The starting design is a 71-residue minibinder that sits against a MaoC-like domain-containing protein from Solirubrobacterales.

Target: MAHGPGRPGMTDRRFPGISDVVTQESINAYAELSGDYNPLHVDLEIAAASEFGGTIAHGPISFQSLFRSLTEGLDVEALPAGSSVSVTYRAPVRPGDAVTARIVRPADESAADGALAASCVNQDGVTVLSGSVLLPPA

Starting design: MTLEEYEELFRQLVAYAPTVEPDPEDPDDPNILEYDITFSEDMTEEERKYLMMALKLPGNLEEEEEYLKEQ

The two are predicted to dock like this:
């Protein structure tokens, strides 16, 4: 498949590529915390029979490494007021997957100030989510 | 803050149910799930910290309980 017309922007060196490994144990714990016991997350037999062939993580587990990368890069406990994060889930995350955040500055100055592109990729290079981060002016 | 208060804050500040609009004309596309997370200017610093903890440590109950005990 041909790439799009432009090159992706550069990785922003403020933001480390933090990897988190997803486990069935953490998925089950998130189900308990959130109350989301959808069988696709927690029922091995139902999930194995599904189109996914096994259990999949809840969406929020998939983007934890993104938020860890953001707070580490900004050296803050929480994103500042006025920040927003918008992501689209692209592929399932499975027990055993290692999910790595990537935060990218635009290649030129056409992007709005404070806007960053974000993605999370698994150990096979598959994008599991993509989107944007908007930070308020410093 | 108690665990129950943390759970209520978590439910109020983070969308747990993704928006799913299947595209029946693209059978290779899994269900598209979108999350919009806003740290609004109306949130207190404490609320933003708890939302961030939930986003960074989903399903790590042991660390969440330890944090809450230090309140």
């Amino acid at each position: 498949m041909a790439h799009g017309p432009g090159r992706p922007g550069m990785t922003d060196r403020r933001f480390p590529g933090i990897s988190d490994v997803v486990t069935q144990e953490s998925i089950n714990a998130y189900a308990e915390l959130s109350g989301d016991y959808n069988p696709l997350h927690v029922d091995l037999e139902i999930a194995a029979a599904s189109e996914f062939g096994g259990t999949i993580a809840h969406g929020p587990i998939s983007f934890q490494s993104l938020f860890r990368s953001l707070t580490e890069g900004l050296d803050v406990e929480a994103l500042p007021a006025g920040s927003s994060v918008s992501v689209t889930y692209r592929a399932p995350v499975r027990p055993g997957d290692a999910v790595t955040a990537r935060i990218v500055r635009p290649a030129d100055e056409s992007a709005a100030d404070g806007a960053l592109a974000a993605s999370c990729v698994n150990q096979d290079g598959v994008t599991v989510l993509s989107g944007s981060v908007l930070l308020p002016p410093a | 803050m108690t665990l129950e208060e943390y759970e209520e804050l978590f439910r109020q500040l983070v969308a747990y149910a993704p928006t799913v609009e299947p595209d029946p004309e693209d059978p290779d596309d899994p269900n598209i799930l979108e999350y919009d997370i806003t740290f609004s200017e109306d949130m207190t610093e404490e609320e933003r910290k708890y939302l961030m903890m939930a986003l960074k440590l989903p399903g790590n109950l042991e660390e969440e309980e330890e944090y809450l005990k230090e309140q």

The binder's second strand pairs, backbone to backbone, with the target strand running from Gly82 to Tyr89. Its second helix lies across target Phe63 and Phe67, while its first and third helices meet the target helix bearing Tyr30 and Leu33. All structures and outcomes here are computed predictions about the interface, not measurements.

## Variant 1: the paired strand

What does L33F+Y35F do in the binder's second strand?

The prediction hardly moves, and the start remains the running best. Both positions keep their backbone hydrogen bonds, while binder residue 35 trades packing on target Gly59 and Pro60 for Val87. Preserved strand pairing may be why the swaps are tolerated.

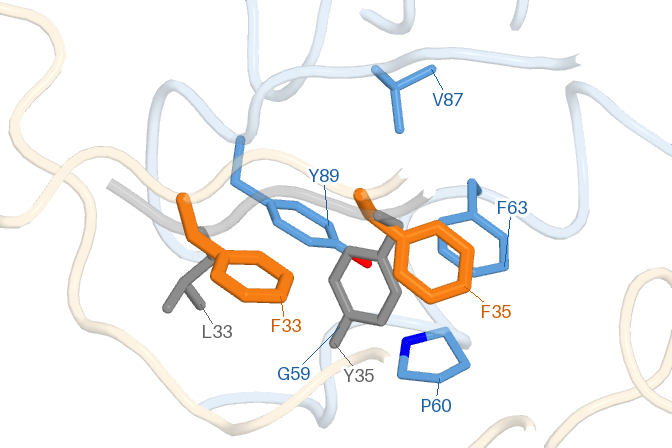
L33F+Y35F beside target Phe63, Val87 and Tyr89, with old side chains gray, new ones orange and target residues blue. Only one of the repeated predictions is pictured each time, with dashes for its possible hydrogen bonds; the text follows the consensus of the predictions, so the two can differ.

## Variant 2: valine in the second helix

How does L55V fare?

It brings a predicted loss and is dropped. Binder Leu55 rests on target Phe63 and Phe67. Valine may be too short to cover these rings well, but the variant cannot be placed reliably on the target, so that explanation is tentative.

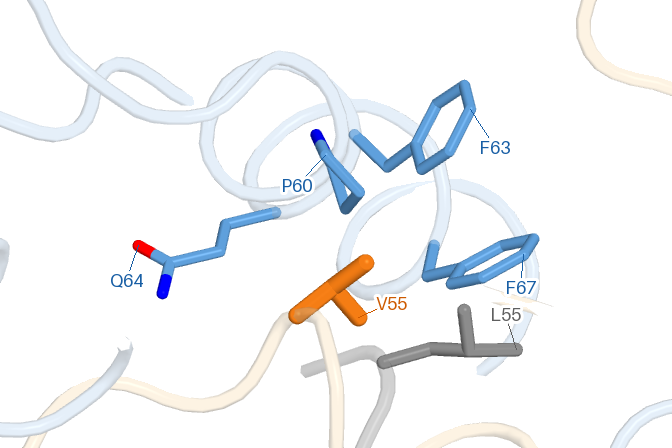
L55V with target Pro60, Phe63, Gln64 and Phe67.

## Variant 3: a charge reversal

What follows from E7K in the first helix?

A predicted gain follows, making this the running best. Binder Glu7 has no stable partner on the target, whereas lysine forms a salt bridge with target Glu32 and leans on target Leu33. Nearby, binder Arg11 now hydrogen-bonds to the backbone of both. Offering a positive charge to an acidic neighbour is the likely benefit.

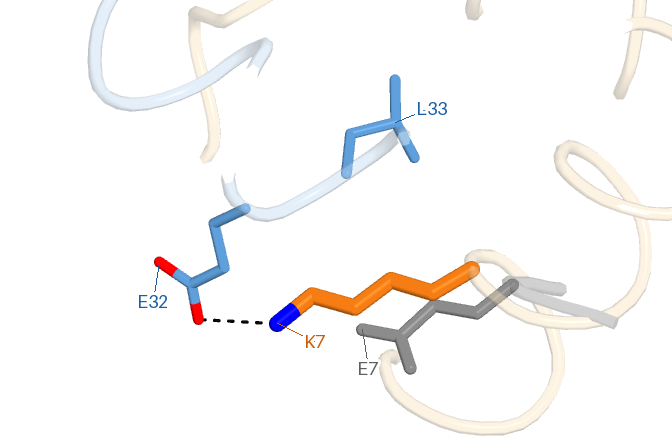
E7K with target Glu32 and Leu33.

## Variant 4: a hydroxyl and a glycine

Does Y6F+G59E, in the first helix and the loop before the third, shift the prediction?

Not appreciably, so neither mutation is kept. Binder residue 6 packs against target Leu33 with or without its hydroxyl. Binder Gly59 only skims the target, while glutamate hydrogen-bonds to target Thr23 but approaches the like-charged Glu25. These effects may offset each other.

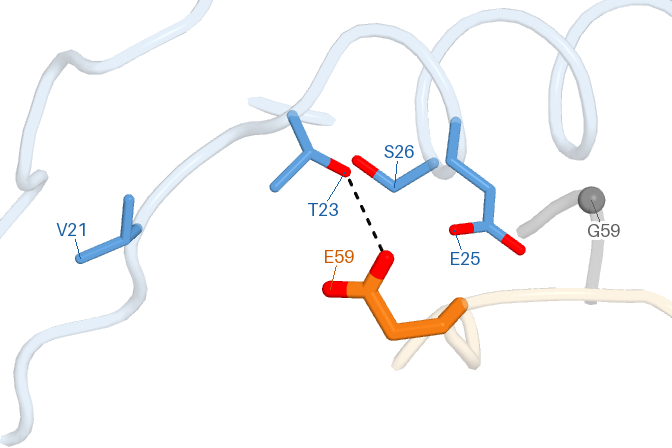
G59E near target Thr23 and Glu25, with the old binder overlaid on the new pose.

## Variant 5: both strands

What comes of P18M+E34R, in the first and second strands?

The result is a large predicted gain, and both mutations join the running best. Binder Met18 reaches target Pro60, where proline makes no lasting contact. Binder Arg34 gives up glutamate's packing on target Thr88 and merely grazes that strand, yet binder Asp23, Asn31 and Ile32 pick up target Thr88, Glu51 and Arg90, respectively. Added hydrophobic contact, or a more regular strand without proline, could contribute, but neither mutation can be credited alone.

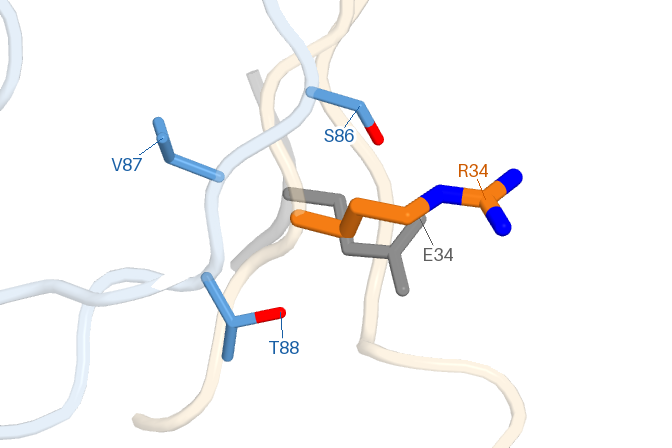
E34R with target Ser86, Val87 and Thr88.

## Variant 6: the third helix

How does the design respond to E64I?

With a predicted gain, so the mutation is carried forward. Old and new side chains alike only brush target Leu33, so the contacts do not explain the result. A nonpolar neighbour may simply suit that leucine better than a charged one.

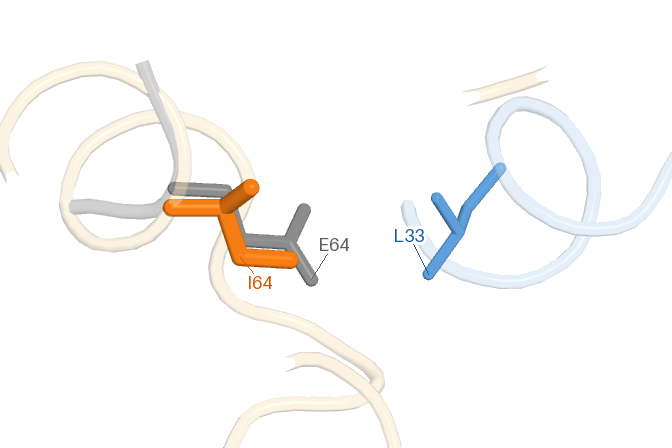
E64I beside target Leu33.

## Variant 7: glutamine in the loop

What happens with P58Q, between the second and third helices?

It comes out level and is not adopted. Binder Pro58 nestles among target Tyr30, Pro60, Ile61 and Gln64. Glutamine retains part of that packing and hydrogen-bonds to the backbone of target Pro60 and Ile61, apparently an even trade.

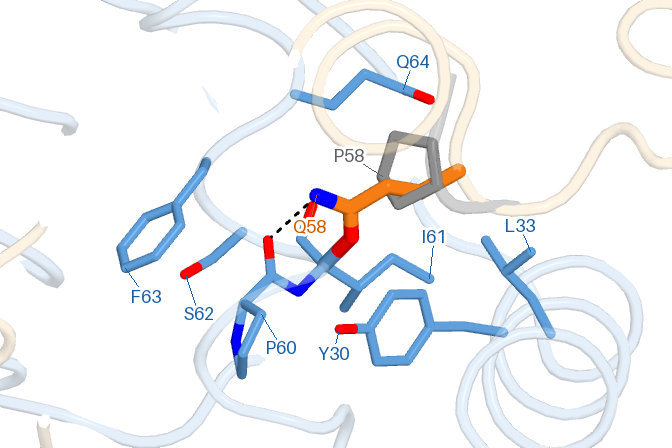
P58Q among target Tyr30, Pro60, Ile61 and Gln64.

## Variant 8: two arginines

Where does R11A+R48Y, in the first and second helices, leave the design?

It leaves a predicted loss, and both arginines stay. Alanine removes binder Arg11's hydrogen bonds to the backbone of target Glu32, Leu33 and Ser34. Binder Tyr48 still touches target Ala81 but loses Pro80 and the hydrogen bond to Leu79. Either mutation, or both, could be responsible.

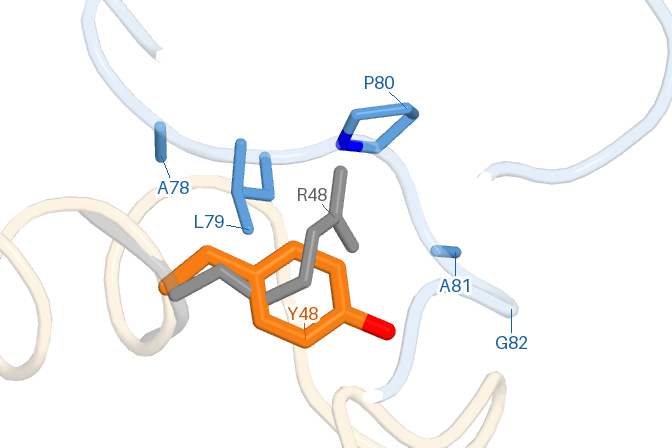
R48Y with target Leu79, Pro80 and Ala81.

## Variant 9: strand neighbours

What is the effect of D36K+I37F in the second strand?

Essentially none is predicted, and the running best stands. Binder Lys36 packs against target Ser86 in place of aspartate's hydrogen bond. Binder Phe37, like isoleucine, meets target Phe63 and Phe67 and pairs with Val85, suggesting room for a larger hydrophobic group.

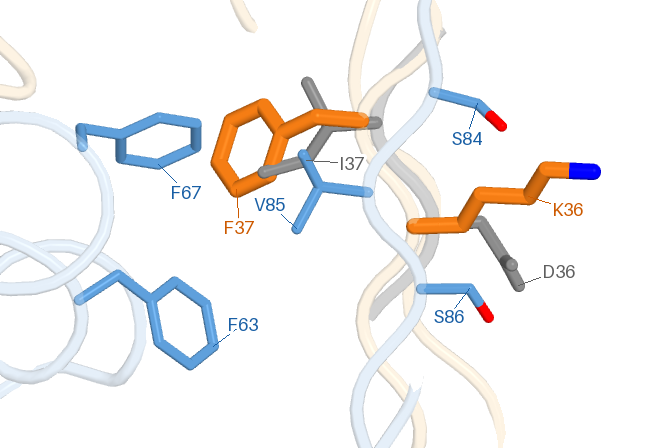
D36K+I37F with target Phe63, Phe67, Val85 and Ser86.

## Variant 10: alanine in the loop

How does P58A compare with the running best?

The two are about equal, and proline stays. Alanine keeps only the packing on target Tyr30, but the backbone of binder residues 58 and 59 now hydrogen-bonds to target Gln64, which may compensate.

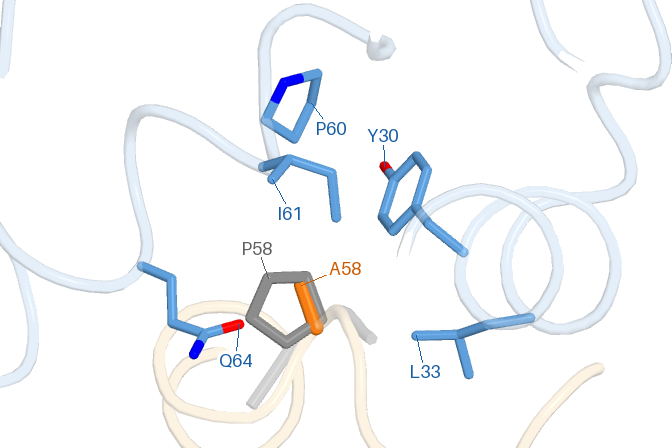
P58A with target Tyr30, Pro60 and Gln64.

## Variant 11: isoleucine in the second helix

What does L55I bring?

It brings no clear predicted change and is set aside. Binder Leu55 at this stage contacts target Phe67, and isoleucine also reaches Pro60 and Phe63. Since isoleucine and valine both branch near the backbone, valine's predicted loss more likely reflects size than branching.

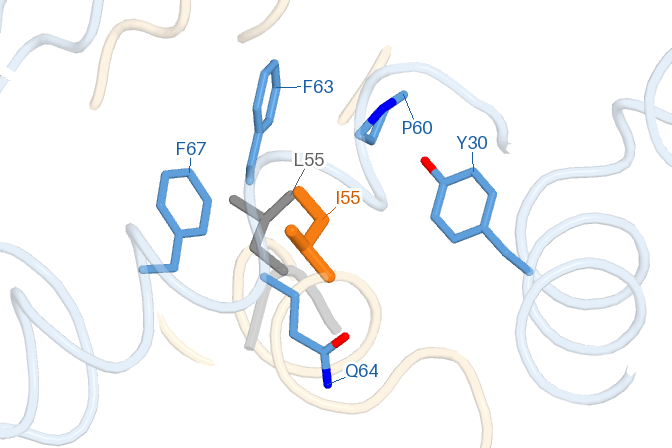
L55I with target Pro60, Phe63 and Phe67.

## Variant 12: one base for another

Does R11K in the first helix make a difference?

The prediction holds steady, and arginine is retained. Lysine loses the hydrogen bonds to the target backbone but still lies against target Ser34. Those bonds therefore seem dispensable if a long, positive side chain remains near the end of this target helix, where backbone carbonyls point outward.

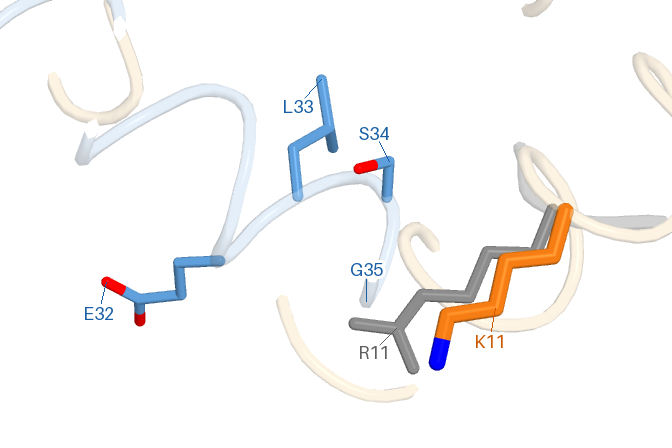
R11K with target Glu32, Leu33, Ser34 and Gly35.

## Variant 13: tyrosine in the loop

How does L57Y, just past the second helix, turn out?

It yields a predicted gain and becomes the running best. Binder Leu57 scarcely reaches target Gln64, whereas tyrosine lies against target Arg68, and the backbone of binder Lys56 gains a hydrogen bond to that arginine. Aromatic rings pair well with arginine's flat, charged group, a plausible source of the benefit.

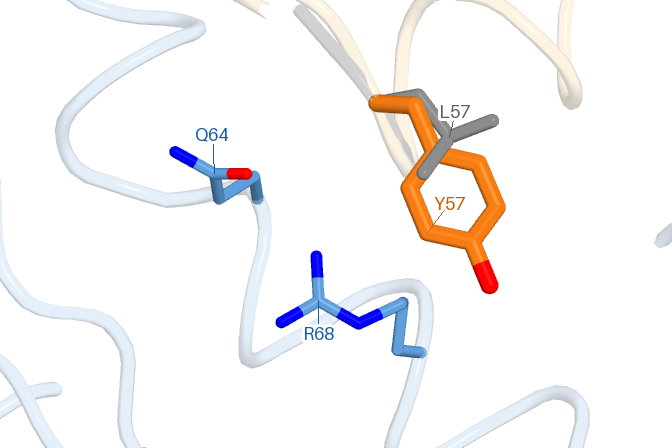
L57Y with target Gln64 and Arg68.

## Variant 14: strand and helix together

What results from R34F+M52N, in the second strand and second helix?

A predicted tie, so neither is taken up. Binder Arg34 by now hydrogen-bonds to target Ser86, and phenylalanine packs there instead. Binder Asn52 loses methionine's packing on target Phe67, Thr71 and Leu79 but hydrogen-bonds to the Leu79 backbone, perhaps recovering the cost.

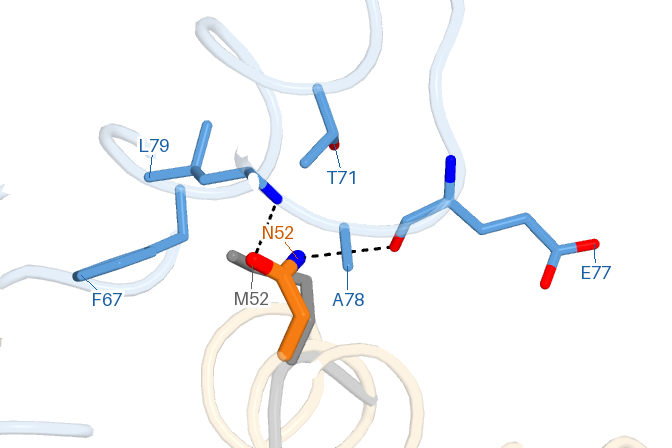
M52N with target Phe67, Thr71, Ala78 and Leu79.

## Variant 15: serine in the second helix

What does the prediction make of L55S?

This is a predicted loss, and leucine stays. Serine still touches target Phe67, adds Phe63 and hydrogen-bonds to the Pro60 backbone, but binder Tyr57 and the Lys56 backbone let go of target Arg68. Taken with valine and isoleucine, this suggests that the site prefers a bulky hydrophobic side chain.

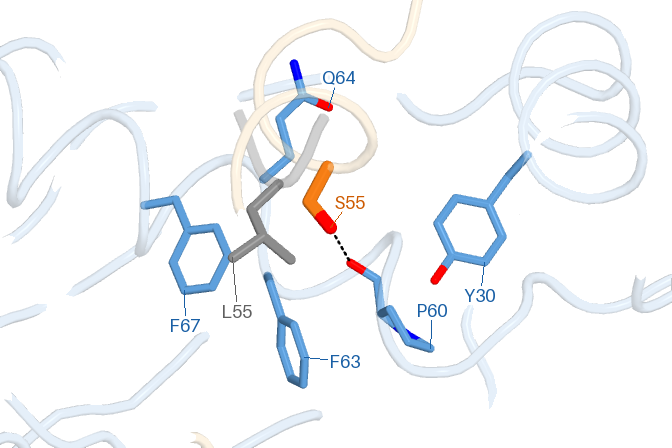
L55S with target Pro60, Phe63 and Phe67.

## Variant 16: two charges

How does R11E+P58R, in the first helix and the loop before the third, perform?

The pair gives a predicted loss and is discarded. Binder Glu11 loses arginine's hold on the target helix. Binder Arg58 leaves proline's niche for target Asp20 and comes near the like-charged target Arg68, which parts from binder Tyr57. Charge mismatch at either site is a possible cause.

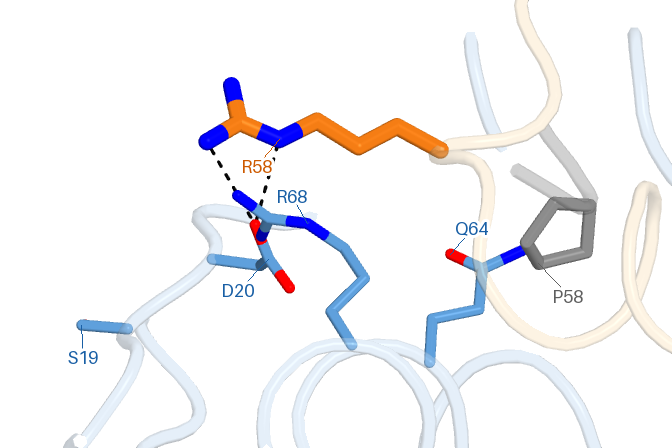
P58R near target Asp20, Gln64 and Arg68, with the old binder overlaid on the new pose.

## Variant 17: smaller side chains

What happens when F10L+R48A trims the first and second helices?

The prediction is about the same, and the running best is unchanged. Binder Leu10 keeps target Leu33 but loses Tyr30 and Ser34, while binder Ala48 gives up the target loop from Leu79 to Ala81. The contacts do not explain this tolerance, though it hints that losing binder Arg11 matters more than losing Arg48 in variant 8.

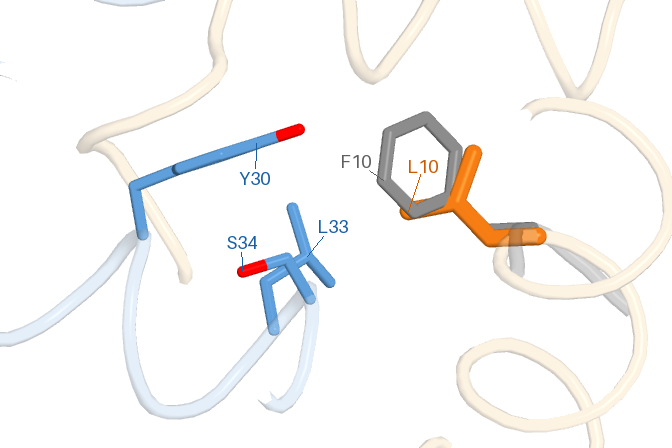
F10L with target Tyr30, Leu33 and Ser34.

## Variant 18: branched side chains

Where does I37T+P58V, in the second strand and the loop before the third helix, land?

It shows a large predicted loss and is rejected. Binder Thr37 preserves strand pairing but loses isoleucine's packing on target Phe63 and Val85. Binder Val58 keeps proline's partners except target Pro60, and binder Leu61 slips off target Leu33. Because position 58 tolerates glutamine and alanine, I37T is the likelier cause, although no variant isolates it.

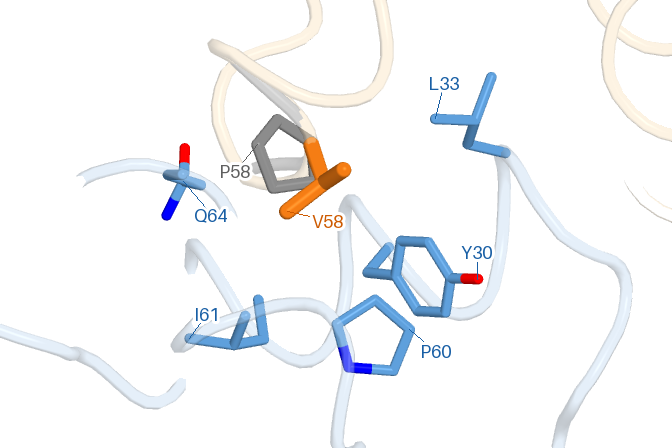
P58V with target Tyr30, Leu33, Pro60, Ile61 and Gln64.

## What the target favors

The overall best is variant 13, carrying E7K+P18M+E34R+L57Y+E64I, a large predicted gain over the start with a confidently modelled interface.

Final design: MTLEEYKELFRQLVAYAMTVEPDPEDPDDPNILRYDITFSEDMTEEERKYLMMALKYPGNLEEIEEYLKEQ

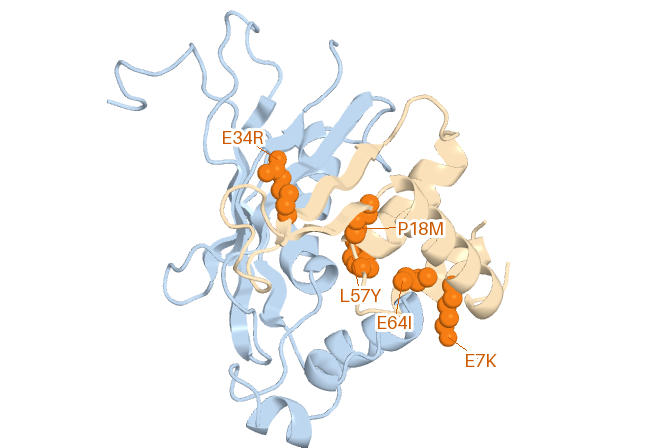
The whole final complex, with the target pale blue, the binder pale orange and side chains that differ from the start as orange spheres.

The predictions favor a binder strand, residues 33 to 39, paired with the target's strand, alongside hydrophobic cover for target Phe63 and Phe67. Leucine or isoleucine suits binder position 55, and isoleucine or phenylalanine appears to suit 37. Around this core, they favor binder Lys7 opposite target Glu32, a long positive side chain at binder position 11, binder Tyr57 against target Arg68, and binder Ile64 near target Leu33. Binder Met18 and Arg34 are favored as a pair.

Binder position 58 accepts proline, glutamine or alanine. The predictions argue against small side chains at binder position 55 and, less certainly because the mutations come in pairs, against threonine at 37, alanine or glutamate at 11, and a positive charge at 58 near target Arg68.